Client: The site I'm looking at features a phenylalanine on a loop of an Arthrobacter sp. Hiyo8 polysaccharide deacetylase. The target sequence is: MSTGHSYSLRAWYQSTAKTQFEVYYRNKLGTWTYWTASPWFAANTSYEQAIWDTPPVPAGAEAISFGLNLFSDGQLATDDYEMYDTVGAPSP

My starting nanobody, numbered sequentially, is: EVQLVESGGGQVETGGSLRLSCQASGSTSDVDLYAWFRQRPGKEREFVATIFLEDGELTYGSSVKGRFTISRDNAKSTVYLQMNSLKPEDTAVYYCYAQSQFSKSWGQGTQVTVSS

The two are predicted to dock like this:
């Protein structure tokens, strides 16, 4: 994990309700803390790829964890989670 | 940071109505949604309703859809939950919630008790 770097988060999703990436980081003490979230991706009827670049990773972060989440009731299917350092990230 | 204060809870008979209010203060311009959650006795906190601020979309939990309405007064930074046709199972502590990109904020909760 490179602090100060941004990461390109990607996943394919199909959802009955809006969804967003939520991202947590783990500090040097092993504590997980909510960090940030993407804009909301629209509900859909067929799989689409969600792509979002994080802000720069905060100092002291040793790891990040992320996923697409529903906030409201609904059905969310996801596939092919990927994360790349924006340095050298594949083109979408 | 957003501070949230709920009010309007109380006791009401089955079939009655209540309107909850949530006053937001602080960094309210950063908020992208407001929501209501509730915690029924012995249960985990559950989703009730959401208003997304960008497009005004409203969503509801299946057990309250058609009976509850979330709304917002932008000028007063206040979010409401109109609760109609109340049932004993709606008895819970109701919490206001606000979310922005970097922050999640909860109110302290207001008790709603529905008697039969």
């Amino acid at each position: 994990m490179s602090t100060g770097h941004s990461y390109s988060l990607r996943a394919w999703y199909q959802s009955t309700a809006k969804t967003q990436f939520e991202v947590y980081y783990r500090n040097k003490l092993g504590t997980w803390t909510y960090w940030t979230a993407s804009p909301w991706f629209a509900a859909n009827t067929s799989y689409e790829q969600a792509i979002w670049d994080t802000p720069p990773v905060p100092a002291g972060a040793e790891a990040i964890s992320f996923g697409l989440n529903l906030f409201s009731d609904g059905q969310l299917a996801t596939d092919d989670y990927e994360m790349y350092d924006t340095v050298g990230a594949p083109s979408p | 940071e957003v501070q949230l204060v709920e009010s309007g809870g109380g006791q009401v008979e089955t079939g009655g109505s209540l309107r909850l209010s949530c006053q937001a203060s602080g960094s309210t311009s950063d908020v992208d949604l407001y929501a209501w959650f509730r915690q029924r006795p012995g249960k985990e906190r559950e989703f009730v309703a959401t208003i997304f601020l960008e497009d005004g979309e409203l969503t509801y939990g299946s057990s309250v859809k058609g009976r509850f309405t979330i709304s917002r007064d932008n000028a007063k930074s206040t979010v409401y939950l109109q609760m109609n046709s109340l049932k004993p199972e709606d008895t819970a502590v109701y919490y206001c919630y606000a979310q922005s990109q970097f922050s999640k904020s909860w109110g302290q909760g207001t008790q709603v008790t529905v008697s039969s």

Consultant: That is the target's Phe71. All structures and binding effects here come from computation, not measurement.

Client: Is L33I with F52L something I'd regret ordering?

Consultant: Probably; predicted binding gets worse. In CDR1, Ile33 still meets target Trp40 and Phe71, and in CDR2, Leu52 still meets target Lys18 and Trp40. The contacts don't explain the decline.

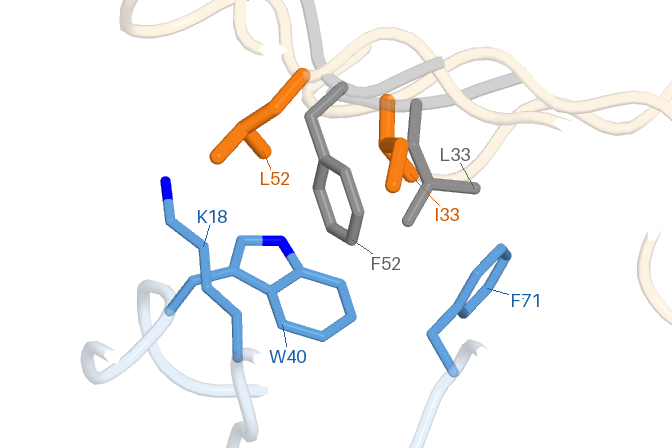
L33I and F52L near target Lys18, Trp40 and Phe71, with old side chains gray, new ones orange and target residues blue. Here and below, any dashes link polar atoms that lie close in one sampled model; a bond that most other predictions lack is treated as absent in the text.

Client: What's the binding verdict on F52Q with S103V?

Consultant: Unfavorable: much weaker predicted binding. Gln52 hydrogen-bonds to target Lys18 but gives up the ring's packing against Lys18 and Trp40, probably a poor trade. CDR3 position 103 only grazes target Tyr34 either way.

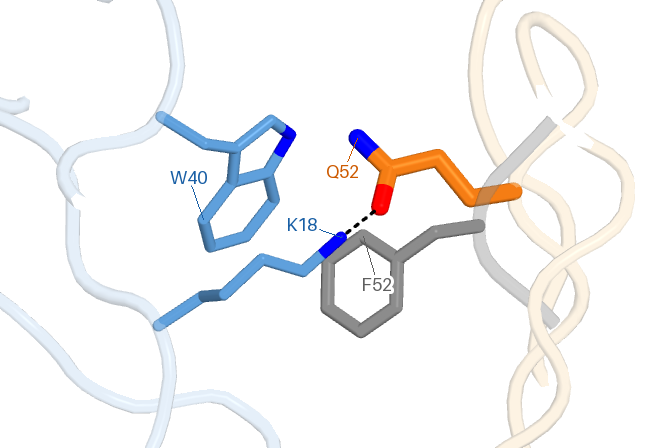
F52Q beside target Lys18 and Trp40.

Client: Are F52L and Y97S likely to reinforce the interaction?

Consultant: No, they likely undermine it severely. The binder loses two rings, including CDR3's Tyr97, which lay against target Phe71. No reliable pose emerges, so the new contacts are unknown.

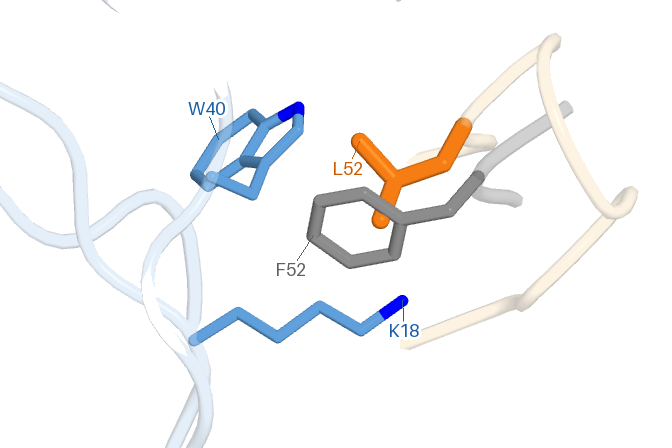
F52L beside target Lys18 and Trp40.

Client: How does T50E with Q99K compare with the running best, still my starting design?

Consultant: It probably outperforms it, and becomes the running best. In CDR3, Lys99 keeps glutamine's hydrogen bond to target Gln20, adds one to Tyr34 and forms a salt bridge with Glu22. That charge pairing plausibly outweighs CDR2's Glu50 touching target Phe71 less than threonine did, though neither mutation is isolated.

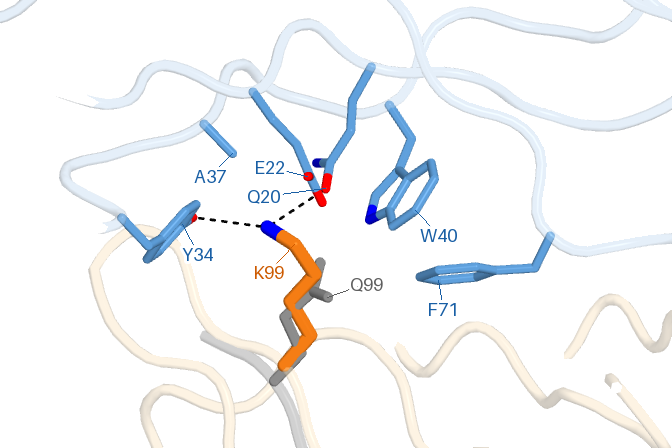
Q99K among target Gln20, Glu22, Tyr34, Ala37, Trp40 and Phe71.

Client: Does the D32T, E50T variant enhance binding?

Consultant: No, it is predicted to reduce binding. Restored Thr50 hydrogen-bonds to target Phe71's backbone, but CDR1's Thr32 drops aspartate's hydrogen bond to target Trp40, and Lys99 drops its own to target Gln20. Those losses may dominate.

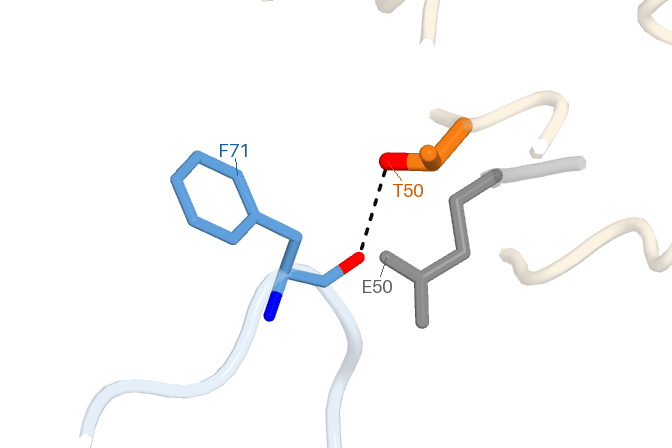
E50T beside target Phe71.

Client: Tell me what E50I with F102G does to affinity.

Consultant: It lowers predicted affinity sharply. CDR3's Phe102 rested on target Trp35, Thr36 and Pro55, and glycine has no side chain to cover that patch. Ile50, like glutamate, hardly reaches target Phe71.

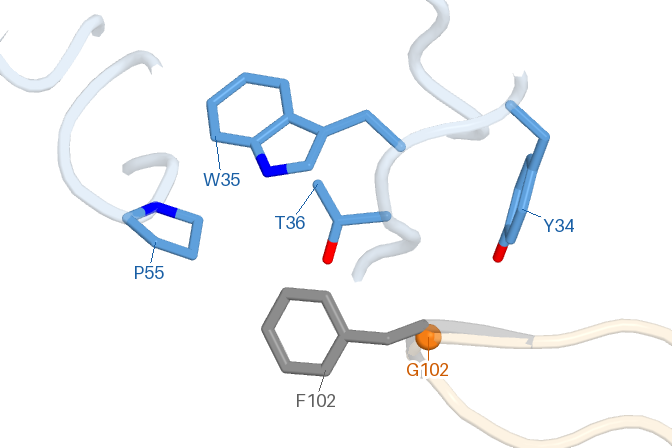
F102G near target Tyr34, Trp35, Thr36 and Pro55.

Client: Would I regret ordering F52L with D55R?

Consultant: Probably; modelled binding gets far worse. Leu52 retains the same partners, but CDR2's Asp55 had a salt bridge with target Lys18. Arg55 finds no stable contact, and its positive charge may repel that lysine.

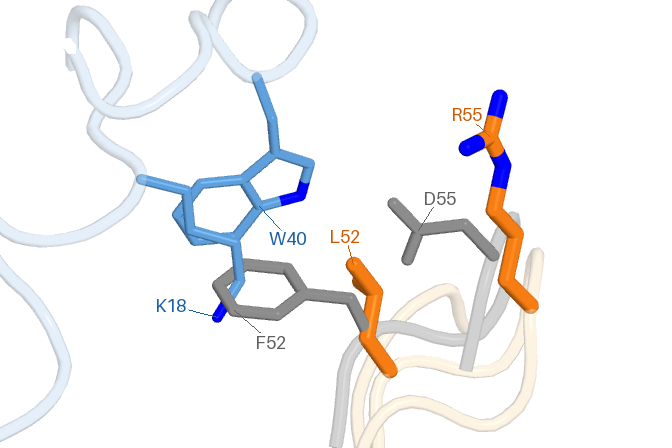
F52L and D55R near target Lys18 and Trp40.

Client: What's the verdict on K99F with S103N?

Consultant: Unfavorable: binding is expected to weaken greatly. Phe99 lies against target Gln20, Tyr34, Ala37 and Trp40, which apparently cannot replace lysine's hydrogen bonds and salt bridge to Glu22. Asn103 remains peripheral.

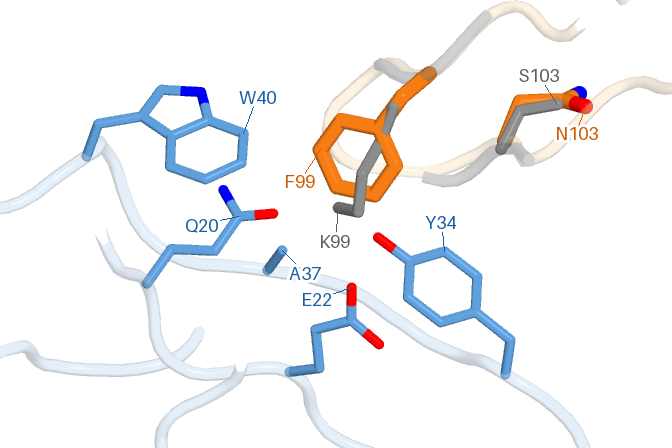
K99F and S103N near target Gln20, Glu22, Tyr34, Ala37 and Trp40.

Client: Is the interaction likely to be reinforced by S100T with F102L?

Consultant: No, likely undermined. Leu102 keeps target Thr36 but loses Trp35 and Pro55, suggesting that hydrophobicity without a broad ring is insufficient. CDR3 position 100 just brushes target Tyr34, before and after.

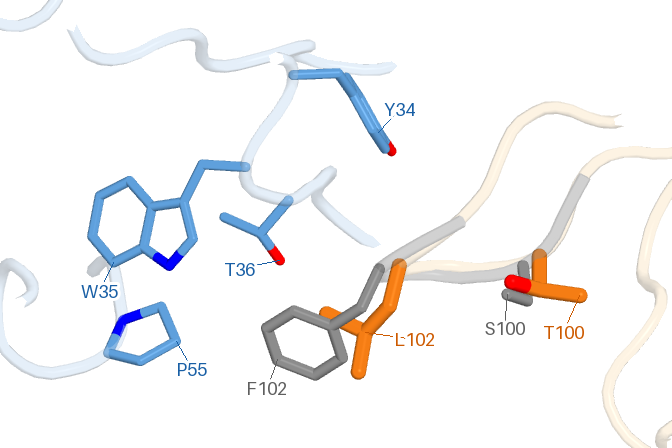
S100T and F102L near target Tyr34, Trp35, Thr36 and Pro55.

Client: Evaluate Y97S with F102L against the running best.

Consultant: It probably underperforms by a wide margin. Leu102 again holds only target Thr36, while little Ser97 scarcely reaches target Phe71. The steeper fall than with the previous candidate suggests the ring at 97 matters too.

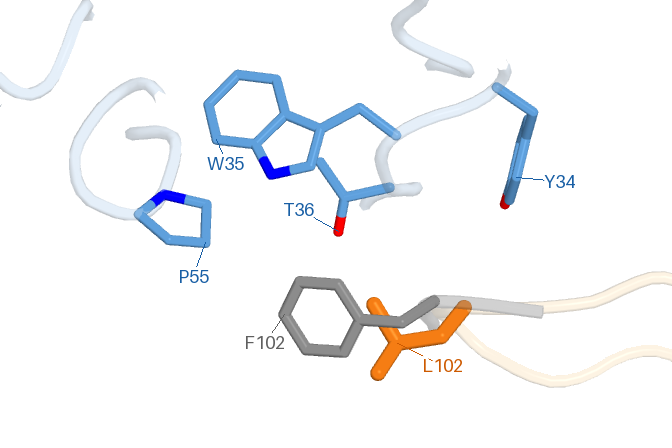
F102L near target Tyr34, Trp35, Thr36 and Pro55.

Client: Does F102K with K104D enhance binding?

Consultant: No, computed binding falls steeply. Lys102 abandons phenylalanine's patch. CDR3's Lys104 had a salt bridge to target Glu22, a hydrogen bond to Tyr24 and packing against Tyr34. Aspartate keeps none of these, and Glu22 may repel it.

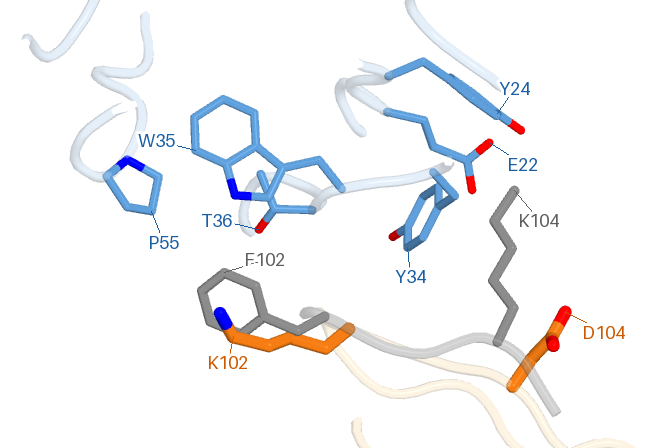
F102K and K104D near target Glu22, Tyr24, Tyr34, Trp35, Thr36 and Pro55.

Client: Tell me what D32T with Y97W does to affinity.

Consultant: It raises predicted affinity, making this the running best. Here Thr32 preserves the hydrogen bond to target Trp40. Trp97 takes over tyrosine's contact with target Phe71, which Lys99 now also touches. The larger ring may cover it better, but the credit belongs to the pair.

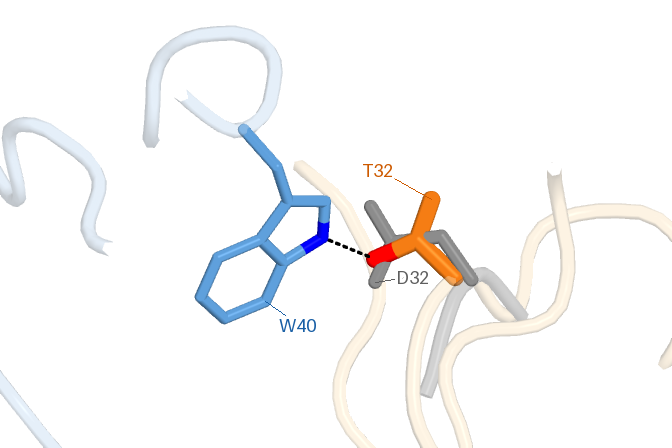
D32T beside target Trp40.

Client: Is Q101F with F102I an order I'd regret?

Consultant: Probably; predicted binding worsens. In CDR3, Phe101 keeps the backbone hydrogen bonds to target Tyr34 and Ala37 and gains contact with Ser38, but loses glutamine's bond to Thr36. Ile102 only skims the surface phenylalanine covered. Either loss could contribute.

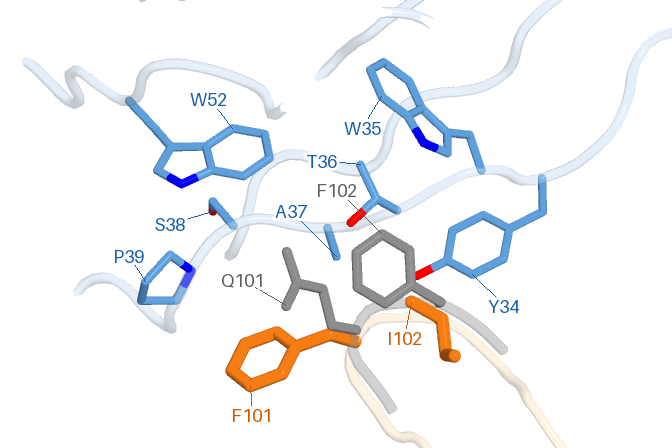
Q101F and F102I near target Tyr34, Trp35, Thr36, Ala37, Ser38, Pro39 and Trp52.

Client: And the binding verdict on T32M with L33E?

Consultant: Strongly unfavorable in the predictions, with no trustworthy pose. Both original residues engaged target Trp40. Methionine lacks threonine's hydrogen-bonding hydroxyl, and glutamate puts charge where leucine packed, so either might disrupt that contact.

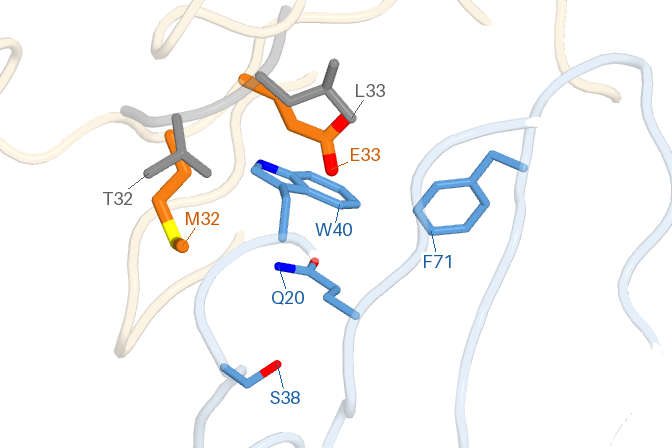
T32M and L33E near target Gln20, Ser38, Trp40 and Phe71.

Client: Would F52V with T59D reinforce the interaction?

Consultant: No, it would likely be badly undermined. Valine may be too short to span target Lys18 and Trp40, while CDR2's Thr59 only grazed target Ala17 and Ser72. The pose is too uncertain to confirm a cause.

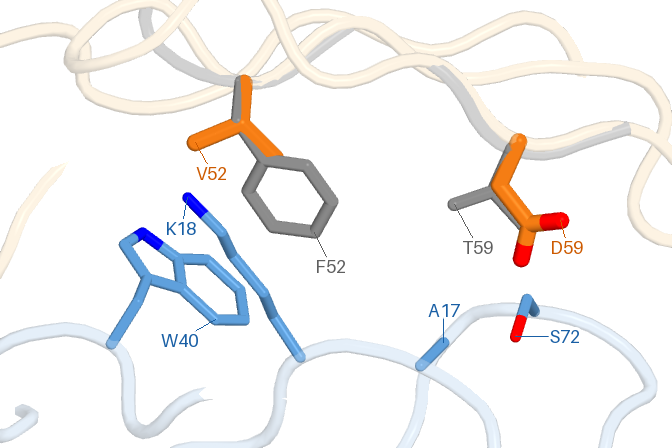
F52V and T59D, overlaid on the earlier design's pose, near target Ala17, Lys18, Trp40 and Ser72.

Client: How does F52W with F102N compare with the running best?

Consultant: It probably falls far short. Binder Trp52 still meets target Lys18 and Trp40. Asn102 replaces ring packing with hydrogen bonds to target Thr36 and the Trp35 backbone, seemingly inadequate compensation, although tryptophan's bulk could also contribute.

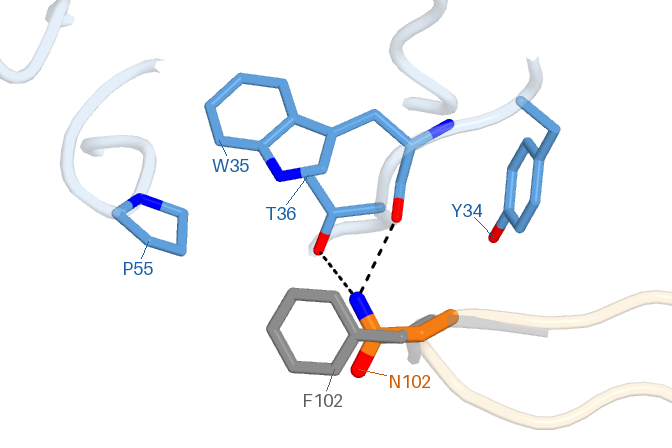
F102N near target Tyr34, Trp35, Thr36 and Pro55.

Client: Does the F52Y, T59N variant enhance binding?

Consultant: No, predicted binding is essentially unaltered, so the running best stays. Tyr52 keeps a similar ring against target Lys18 and Trp40, and Asn59 is as marginal near target Ala17 and Ser72 as threonine was.

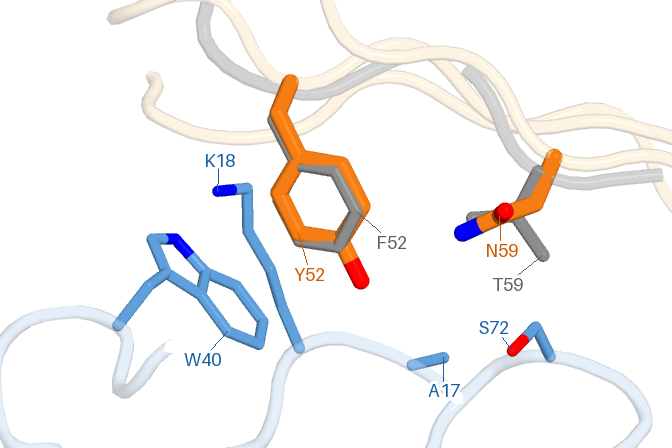
F52Y and T59N near target Ala17, Lys18, Trp40 and Ser72.

Client: What does D55Y with K104W do to affinity?

Consultant: It lowers predicted affinity heavily, leaving no dependable pose. The mutations remove the charges paired with target Lys18 and Glu22, and neutral rings cannot form those salt bridges.

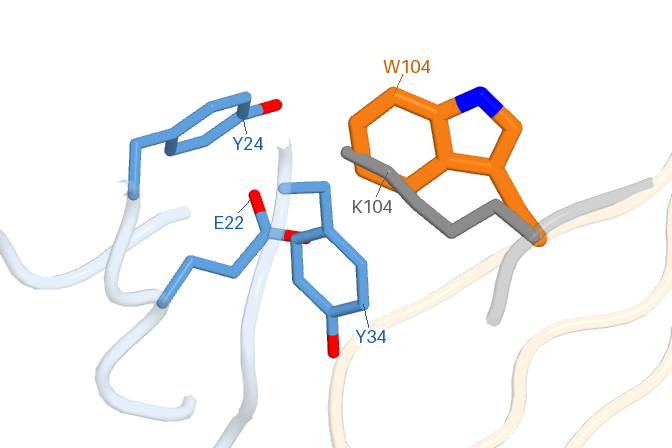
K104W, overlaid on the earlier design's pose, near target Glu22, Tyr24 and Tyr34.

Client: Would I regret ordering L33K with F102V?

Consultant: Probably; expected binding gets much worse, and the binder cannot be placed reliably. Lysine brings charge where leucine met target Trp40, and valine is presumably too small for the patch Phe102 covered.

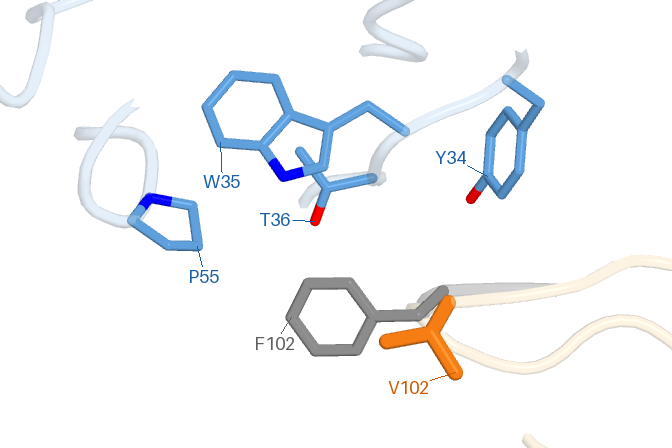
F102V, overlaid on the earlier design's pose, near target Tyr34, Trp35, Thr36 and Pro55.

Client: Which design comes out best overall?

Consultant: The one carrying D32T, T50E, Y97W and Q99K. It has a confidently modelled interface and far better predicted binding than the start: EVQLVESGGGQVETGGSLRLSCQASGSTSDVTLYAWFRQRPGKEREFVAEIFLEDGELTYGSSVKGRFTISRDNAKSTVYLQMNSLKPEDTAVYYCWAKSQFSKSWGQGTQVTVSS

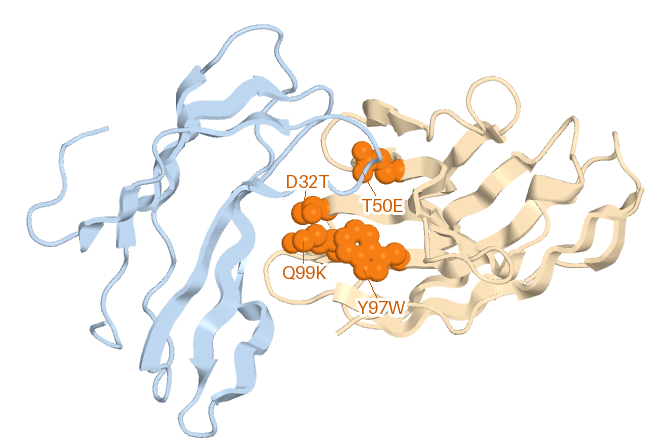
The final complex, with the target pale blue, the binder pale orange and side chains differing from the start as orange spheres.

Client: So what does this target want from a binder?

Consultant: The predictions favor aromatic rings alongside matched charges, though paired mutations make individual roles inferences. For rings, that means tryptophan at 97 against target Phe71, phenylalanine at 102 over target Trp35, Thr36 and Pro55, and phenylalanine or tyrosine at 52 against target Lys18 and Trp40. For charges, it means lysines at 99 and 104 for target Glu22, and aspartate at 55 for target Lys18.

Supporting these, binder Thr32 and Leu33 engage target Trp40, binder Gln101 hydrogen-bonds along the target's Tyr34 to Ala37 strand, and framework Phe47 rests on target Phe71. The predictions disfavor shrinking the rings or trading them for small polar groups, removing or reversing the paired charges, and placing a charge at 33.